The surface this binder covers on TsaE, a tRNA threonylcarbamoyladenosine biosynthesis protein from Legionellales, is largely helical, with loops at its edges. Small and nonpolar side chains lie there among polar ones, facing the two helices of a 67-residue minibinder.

Target sequence: MRIKGYVDSEVAMMQLGAALTTCVSAGDQVFLIGGLGAGKTTLVRGFLRALGHKGTVNSPTYAMVETYNLAPFVCHHFDGYRIQNASEWLDMGIDDYVTEQAVCMIEWPQSGEAVLPSPHLRISIVVPDTAVGREVIIESDNTELNGWEQLQTCLS

Starting binder: KKKKKKKSKKSKERRRLIRQAQALVAALYIAILAAEENGEDGSEEYEELLAAHQQAMRQLNILLQQQ

Every structure and outcome here is a computed prediction, with no affinity measurement behind it. Each round mutates the baseline, the best binder so far.

How do A to L at position 27, E to K at position 37 and H to Y at position 53 change predicted binding? They erode it badly. The binder's A27 grazes target Q150, its E37 rests on V11, and its H53 hydrogen-bonds to the backbone of A50. The variant has no reliable pose, so added bulk and reversed charge both remain suspects.

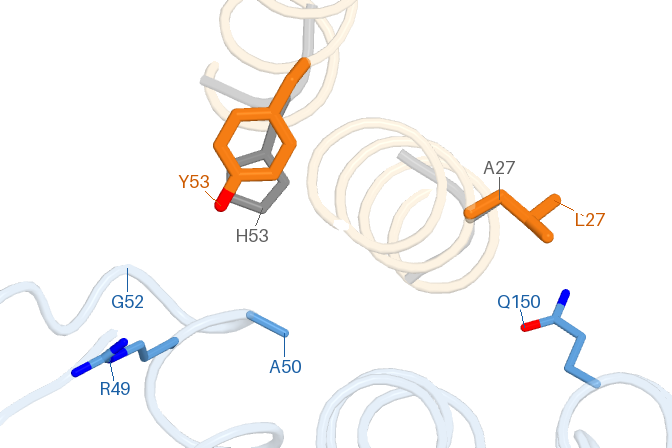
Binder mutations H53Y and A27L near target R49, A50 and Q150, with old side chains gray, new ones orange and target residues blue. These views use one predicted model apiece and draw its polar contacts as dashes; the text follows the consensus of the predictions, so the two can differ.

With Q to E at position 55 and M to L at position 57, is the predicted binder stronger or weaker? Stronger, and it becomes the baseline. Position 55 makes no lasting contact either way. Leucine keeps methionine's packing on target L51, though not on P72, and binder H53 now also packs against target A50. A less flexible hydrophobic side chain may fit better, but the pair shares the credit.

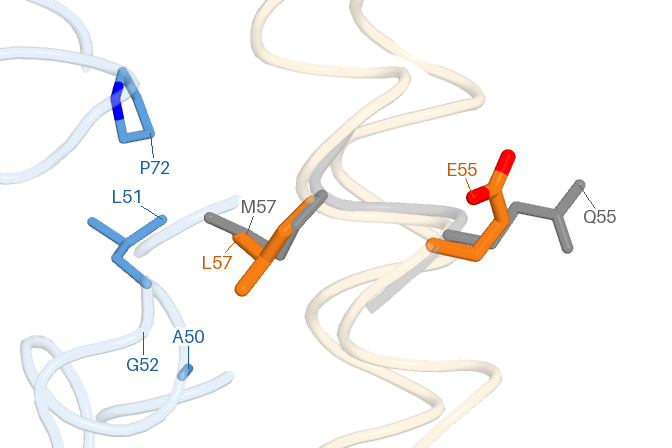
M57L and Q55E, shown with target A50, L51 and P72.

Would A to V at position 26 and I to E at position 30 be worth keeping? No, predicted binding declines steeply, and no dependable pose emerges. Binder A26 lies close to target A18, A19 and T22, perhaps leaving little room for valine. Binder I30 packs on target Q15, where glutamate would trade a greasy surface for a charge.

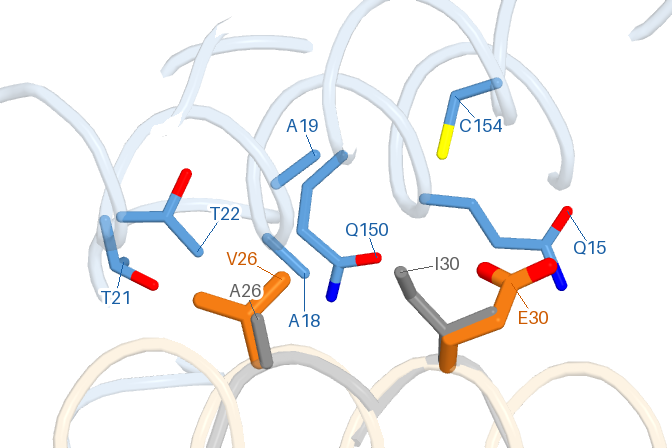
A26V and I30E laid onto the earlier pose, with target Q15, A18, A19 and T22.

Do R to H at position 15, Q to E at position 22 and N to S at position 61 leave modelled binding better or worse? Much worse. Position 15 stays out of contact, and binder E22 skims target T21, T22 and S25 but no longer V24. Serine only brushes target A71 and P72, where asparagine packs. These modest changes hardly explain so large a loss.

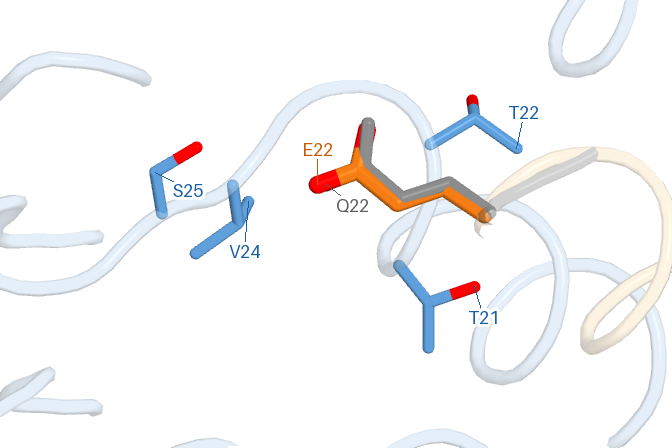
Q22E beside target T21, T22, V24 and S25.

Does a variant with L to W at position 57 and N to I at position 61 retain, exceed or fall short of the baseline's predicted binding? It falls far short and cannot be placed with confidence. Both new residues are hydrophobic, but shape matters too: tryptophan may crowd target L51, and branched isoleucine may sit awkwardly against A71 and P72.

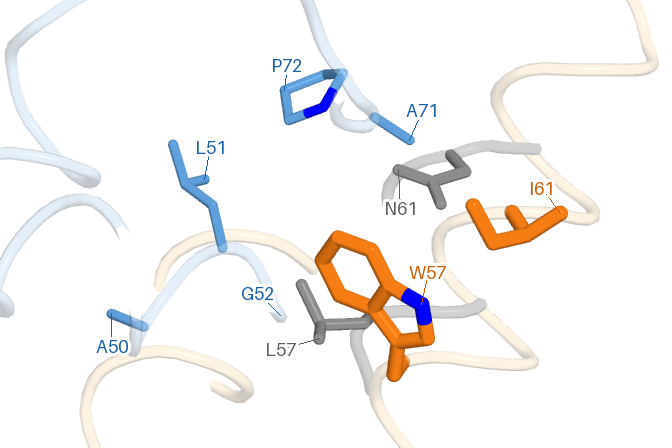
L57W and N61I, with target L51, A71 and P72.

What do Q to D at position 22 and Y to T at position 29 do to computed binding? They weaken it greatly, leaving no trustworthy pose. Binder Y29 spans target A18, R49 and A50, a reach that short threonine probably lacks. Aspartate also brings a negative charge to position 22, so the causes cannot be separated.

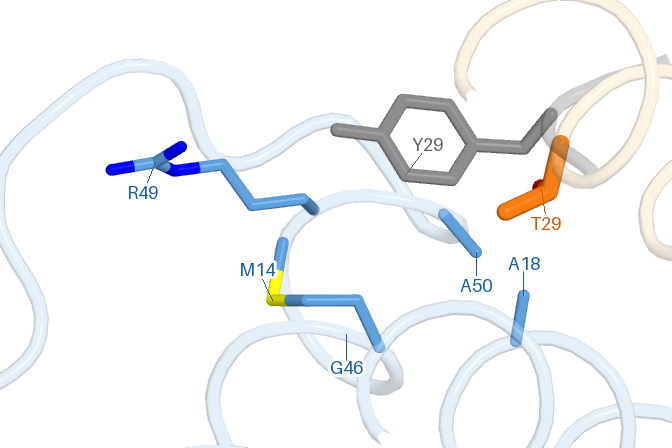
Y29T laid onto the earlier pose, near target A18, R49 and A50.

Is a stronger or a weaker binder predicted from H to R at position 53 and L to Q at position 57? A far weaker one. Arginine hydrogen-bonds to the target backbone at R49 as well as A50, but loses histidine's packing, and glutamine leaves target L51. Binder I30 gains target A18, while binder N61 slips off A71. Extra hydrogen bonding apparently cannot repay the lost packing.

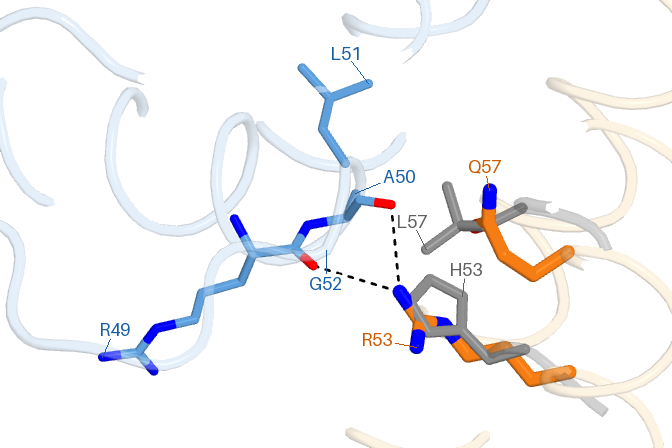
H53R and L57Q, with target R49, A50 and L51.

Should we adopt V to I at position 25, Q to N at position 54 and L to K at position 57? No, expected binding drops sharply, and the pose shifts. Lysine leaves target L51 to hydrogen-bond with the backbone of E113 and L116 and pack on P117. Binder residue 25 moves from target A50 to V115, and residue 54 loses its faint touch on target K54. A charge plausibly suits the original nonpolar spot poorly.

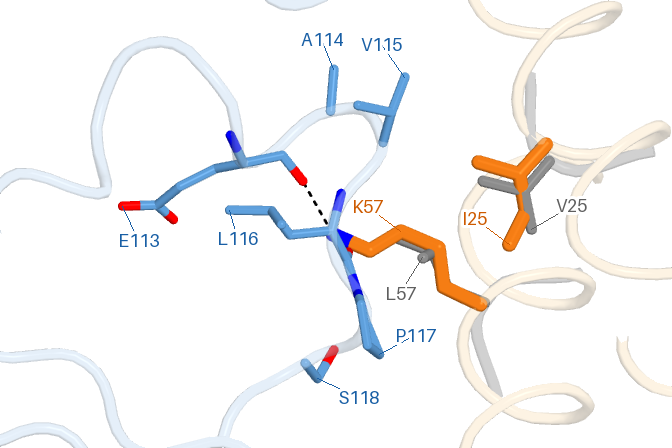
L57K and V25I, with the old binder laid onto the new pose, near target E113, V115, L116 and P117.

Is predicted binding better or worse after A to T at position 23, V to A at position 25 and L to M at position 33? Far worse, with no convincing pose. Binder A23 and V25 make only glancing contacts, whereas L33 packs on target M14 and Q15. Leucine's shape may matter there, although even conservative mutations can add up.

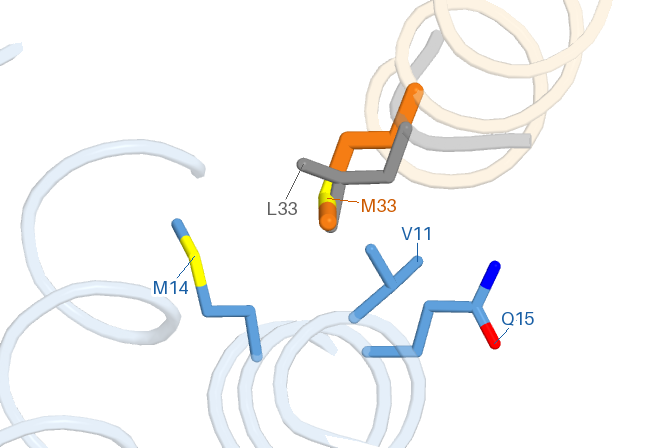
L33M beside target V11, M14 and Q15.

Do A to T at position 23, L to R at position 33 and L to F at position 57 match, beat or trail the baseline in the model? They trail it by a long way, and the placement is uncertain. Both leucines that pack on the target, at M14 and L51, are replaced, by a charge and a ring. Threonine recurs from the previous round, so it remains a suspect too.

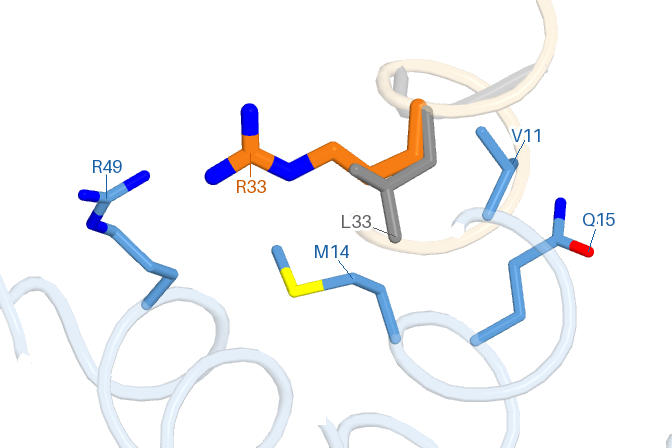
L33R laid onto the earlier pose, with target V11, M14, Q15 and R49.

What is the predicted effect of A to L at position 27 and I to L at position 30? Binding suffers heavily, and no pose is well supported. Leucine could still offer the backbone hydrogen bond that binder I30 makes to target Q15, but it branches differently. Alternatively, position 27 may lack room near target Q150, which would also fit the first round.

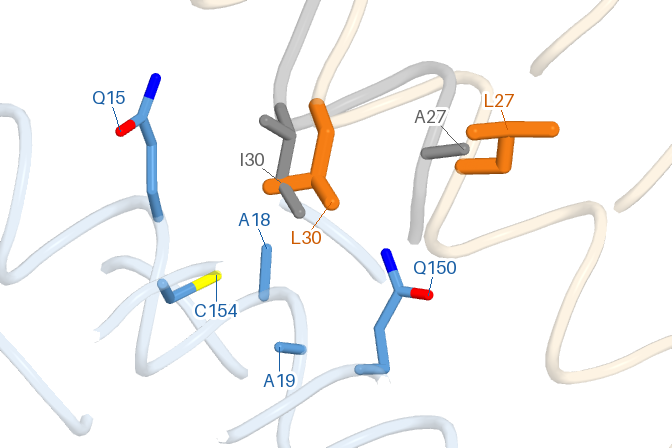
I30L and A27L, with target Q15, A19 and Q150.

With R to P at position 19, I to F at position 30 and E to L at position 37, should we expect a stronger or a weaker binder? A much weaker one, without a settled pose. The original residues pack on target N146, Q15 and V11, respectively. Proline tends to break helices, and phenylalanine may be too large, so we learn little about leucine at 37.

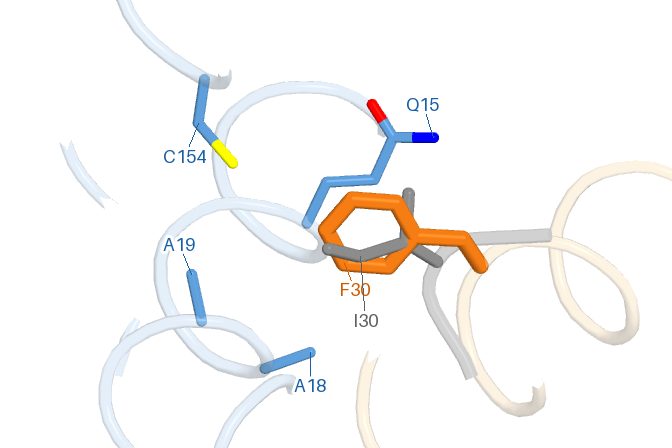
I30F beside target Q15, A18 and A19.

Are Y to E at position 29 and N to A at position 61 worth carrying forward? No, computed binding falls a long way, and no credible pose results. Glutamate might seem a partner for target R49, but it would also face nonpolar A18 and A50. Alanine meanwhile shortens the binder's reach toward target A71 and P72.

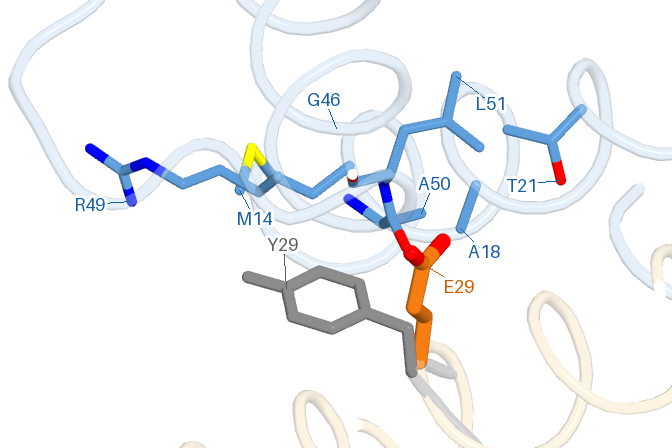
Y29E laid onto the earlier pose, near target A18, R49 and A50.

Do A to V at position 23 and V to I at position 25 make modelled binding better or worse? Neither; it looks about equal, and the baseline stands. Valine packs on target Q150, which alanine only grazes, isoleucine still skims A50, and binder L60 gains target P72. These edge positions seem to tolerate a little hydrophobic bulk. Isoleucine alone therefore seems unlikely to explain the earlier shift in pose.

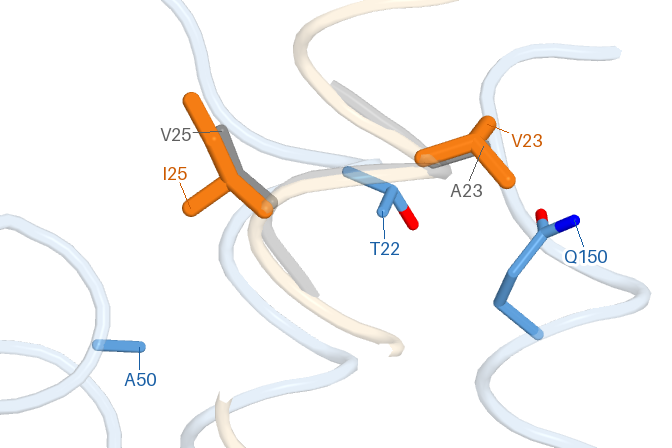
A23V and V25I, with target T22, A50 and Q150.

Does A to L at position 26, with Y to E at position 29, preserve, surpass or fall below the baseline's predicted binding? It falls far below, with no clear docking arrangement. Leucine probably crowds the space by target A18 and A19, and glutamate again replaces a broad packing surface with a charge.

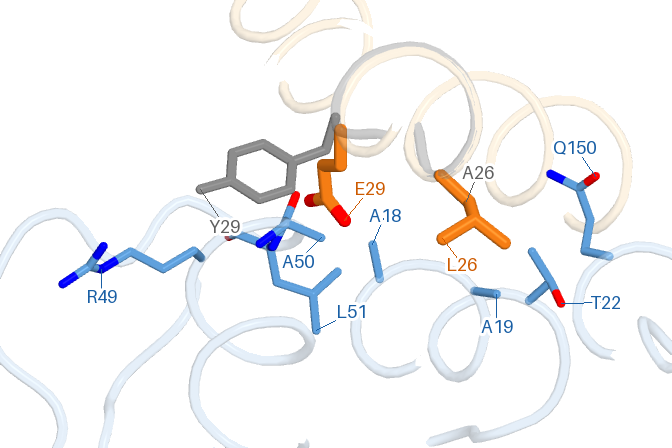
Y29E and A26L laid onto the earlier pose, with target A18, A19, R49 and A50.

How do K to R at position 2, Y to M at position 29 and N to A at position 61 alter predicted binding? They boost it, giving a new baseline. Position 2 has no stable target contact. Methionine keeps tyrosine's packing on target A18, R49 and A50, while alanine holds A71 and releases P72. Binder L60 packs on that proline, and binder E36 forms a salt bridge with target R49. Slimmer side chains may let the helices settle, though no mutation is tested alone. Since alanine at 61 is tolerated here, glutamate at 29 looks the likelier cause of their earlier joint loss.

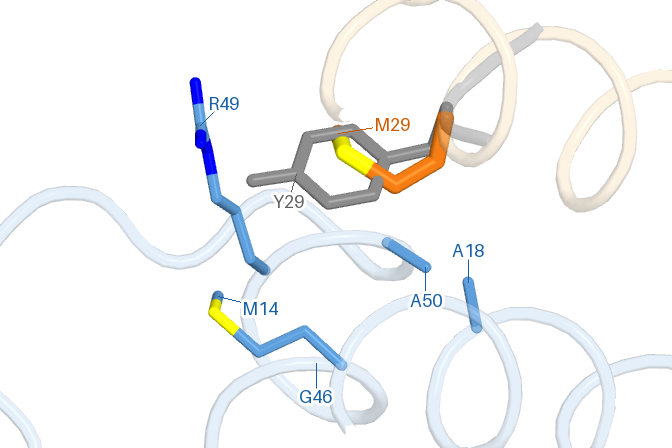
Y29M beside target A18, R49 and A50.

Do A to T at position 21 and Q to K at position 22 give a stronger or a weaker predicted binder? Neither; it is roughly equivalent, so the baseline stays. Position 21 remains out of contact. Lysine keeps glutamine's packing on target T22 and adds hydrogen bonds to S25 and the backbone of V24. At an exposed edge, such bonds may simply replace those made with water.

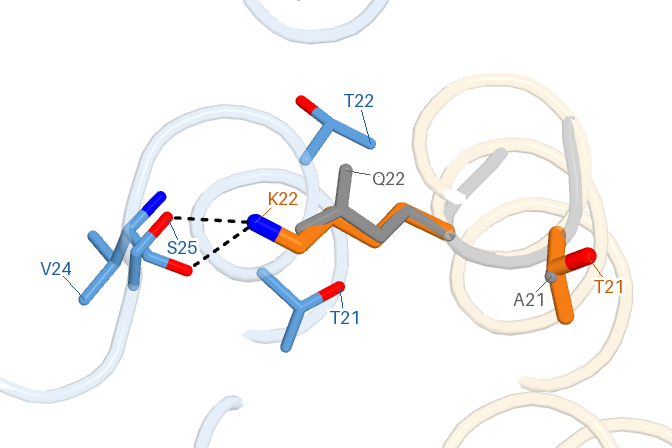
Q22K and A21T, with target T21, T22, V24 and S25.

The best design overall carries K2R, Y29M, Q55E, M57L and N61A. It has a confidently modelled interface and is predicted to bind far better than the start.

Final binder: KRKKKKKSKKSKERRRLIRQAQALVAALMIAILAAEENGEDGSEEYEELLAAHQEALRQLAILLQQQ

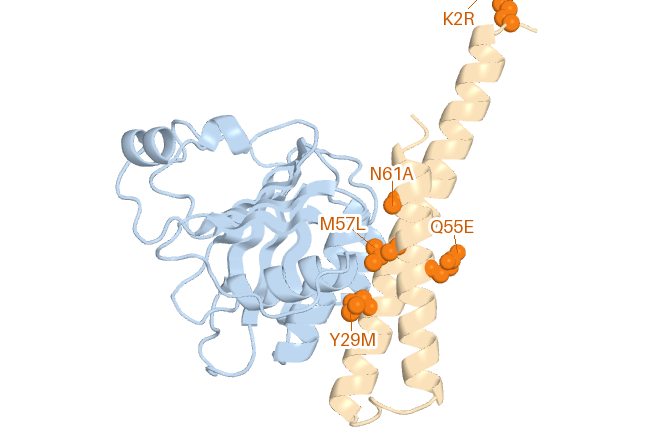
The whole final complex, with the target pale blue, the binder pale orange and side chains that differ from the start as orange spheres.

What does this target want? The predictions favor fitted hydrophobic side chains. On the binder's first helix, these are M29 against target A18, R49 and A50, I30 against Q15, and L33 against M14 and Q15. On the second, binder L57, L60 and L64 cover the patch formed by target L51 and P72, with a small residue at 61 beside target A71. Polar support comes from binder H53 bonding to the target's A50 backbone and binder E36 pairing with R49, while binder R19, Q22 and E37 rest on target N146, T22 and V11.

The predictions also favor keeping binder positions 26 and 27 small. They argue against charges at 29, 30, 33 and 57, aromatic bulk at 30 and 57, and acids at 22. Because every mutation comes in company, each of these preferences is an inference.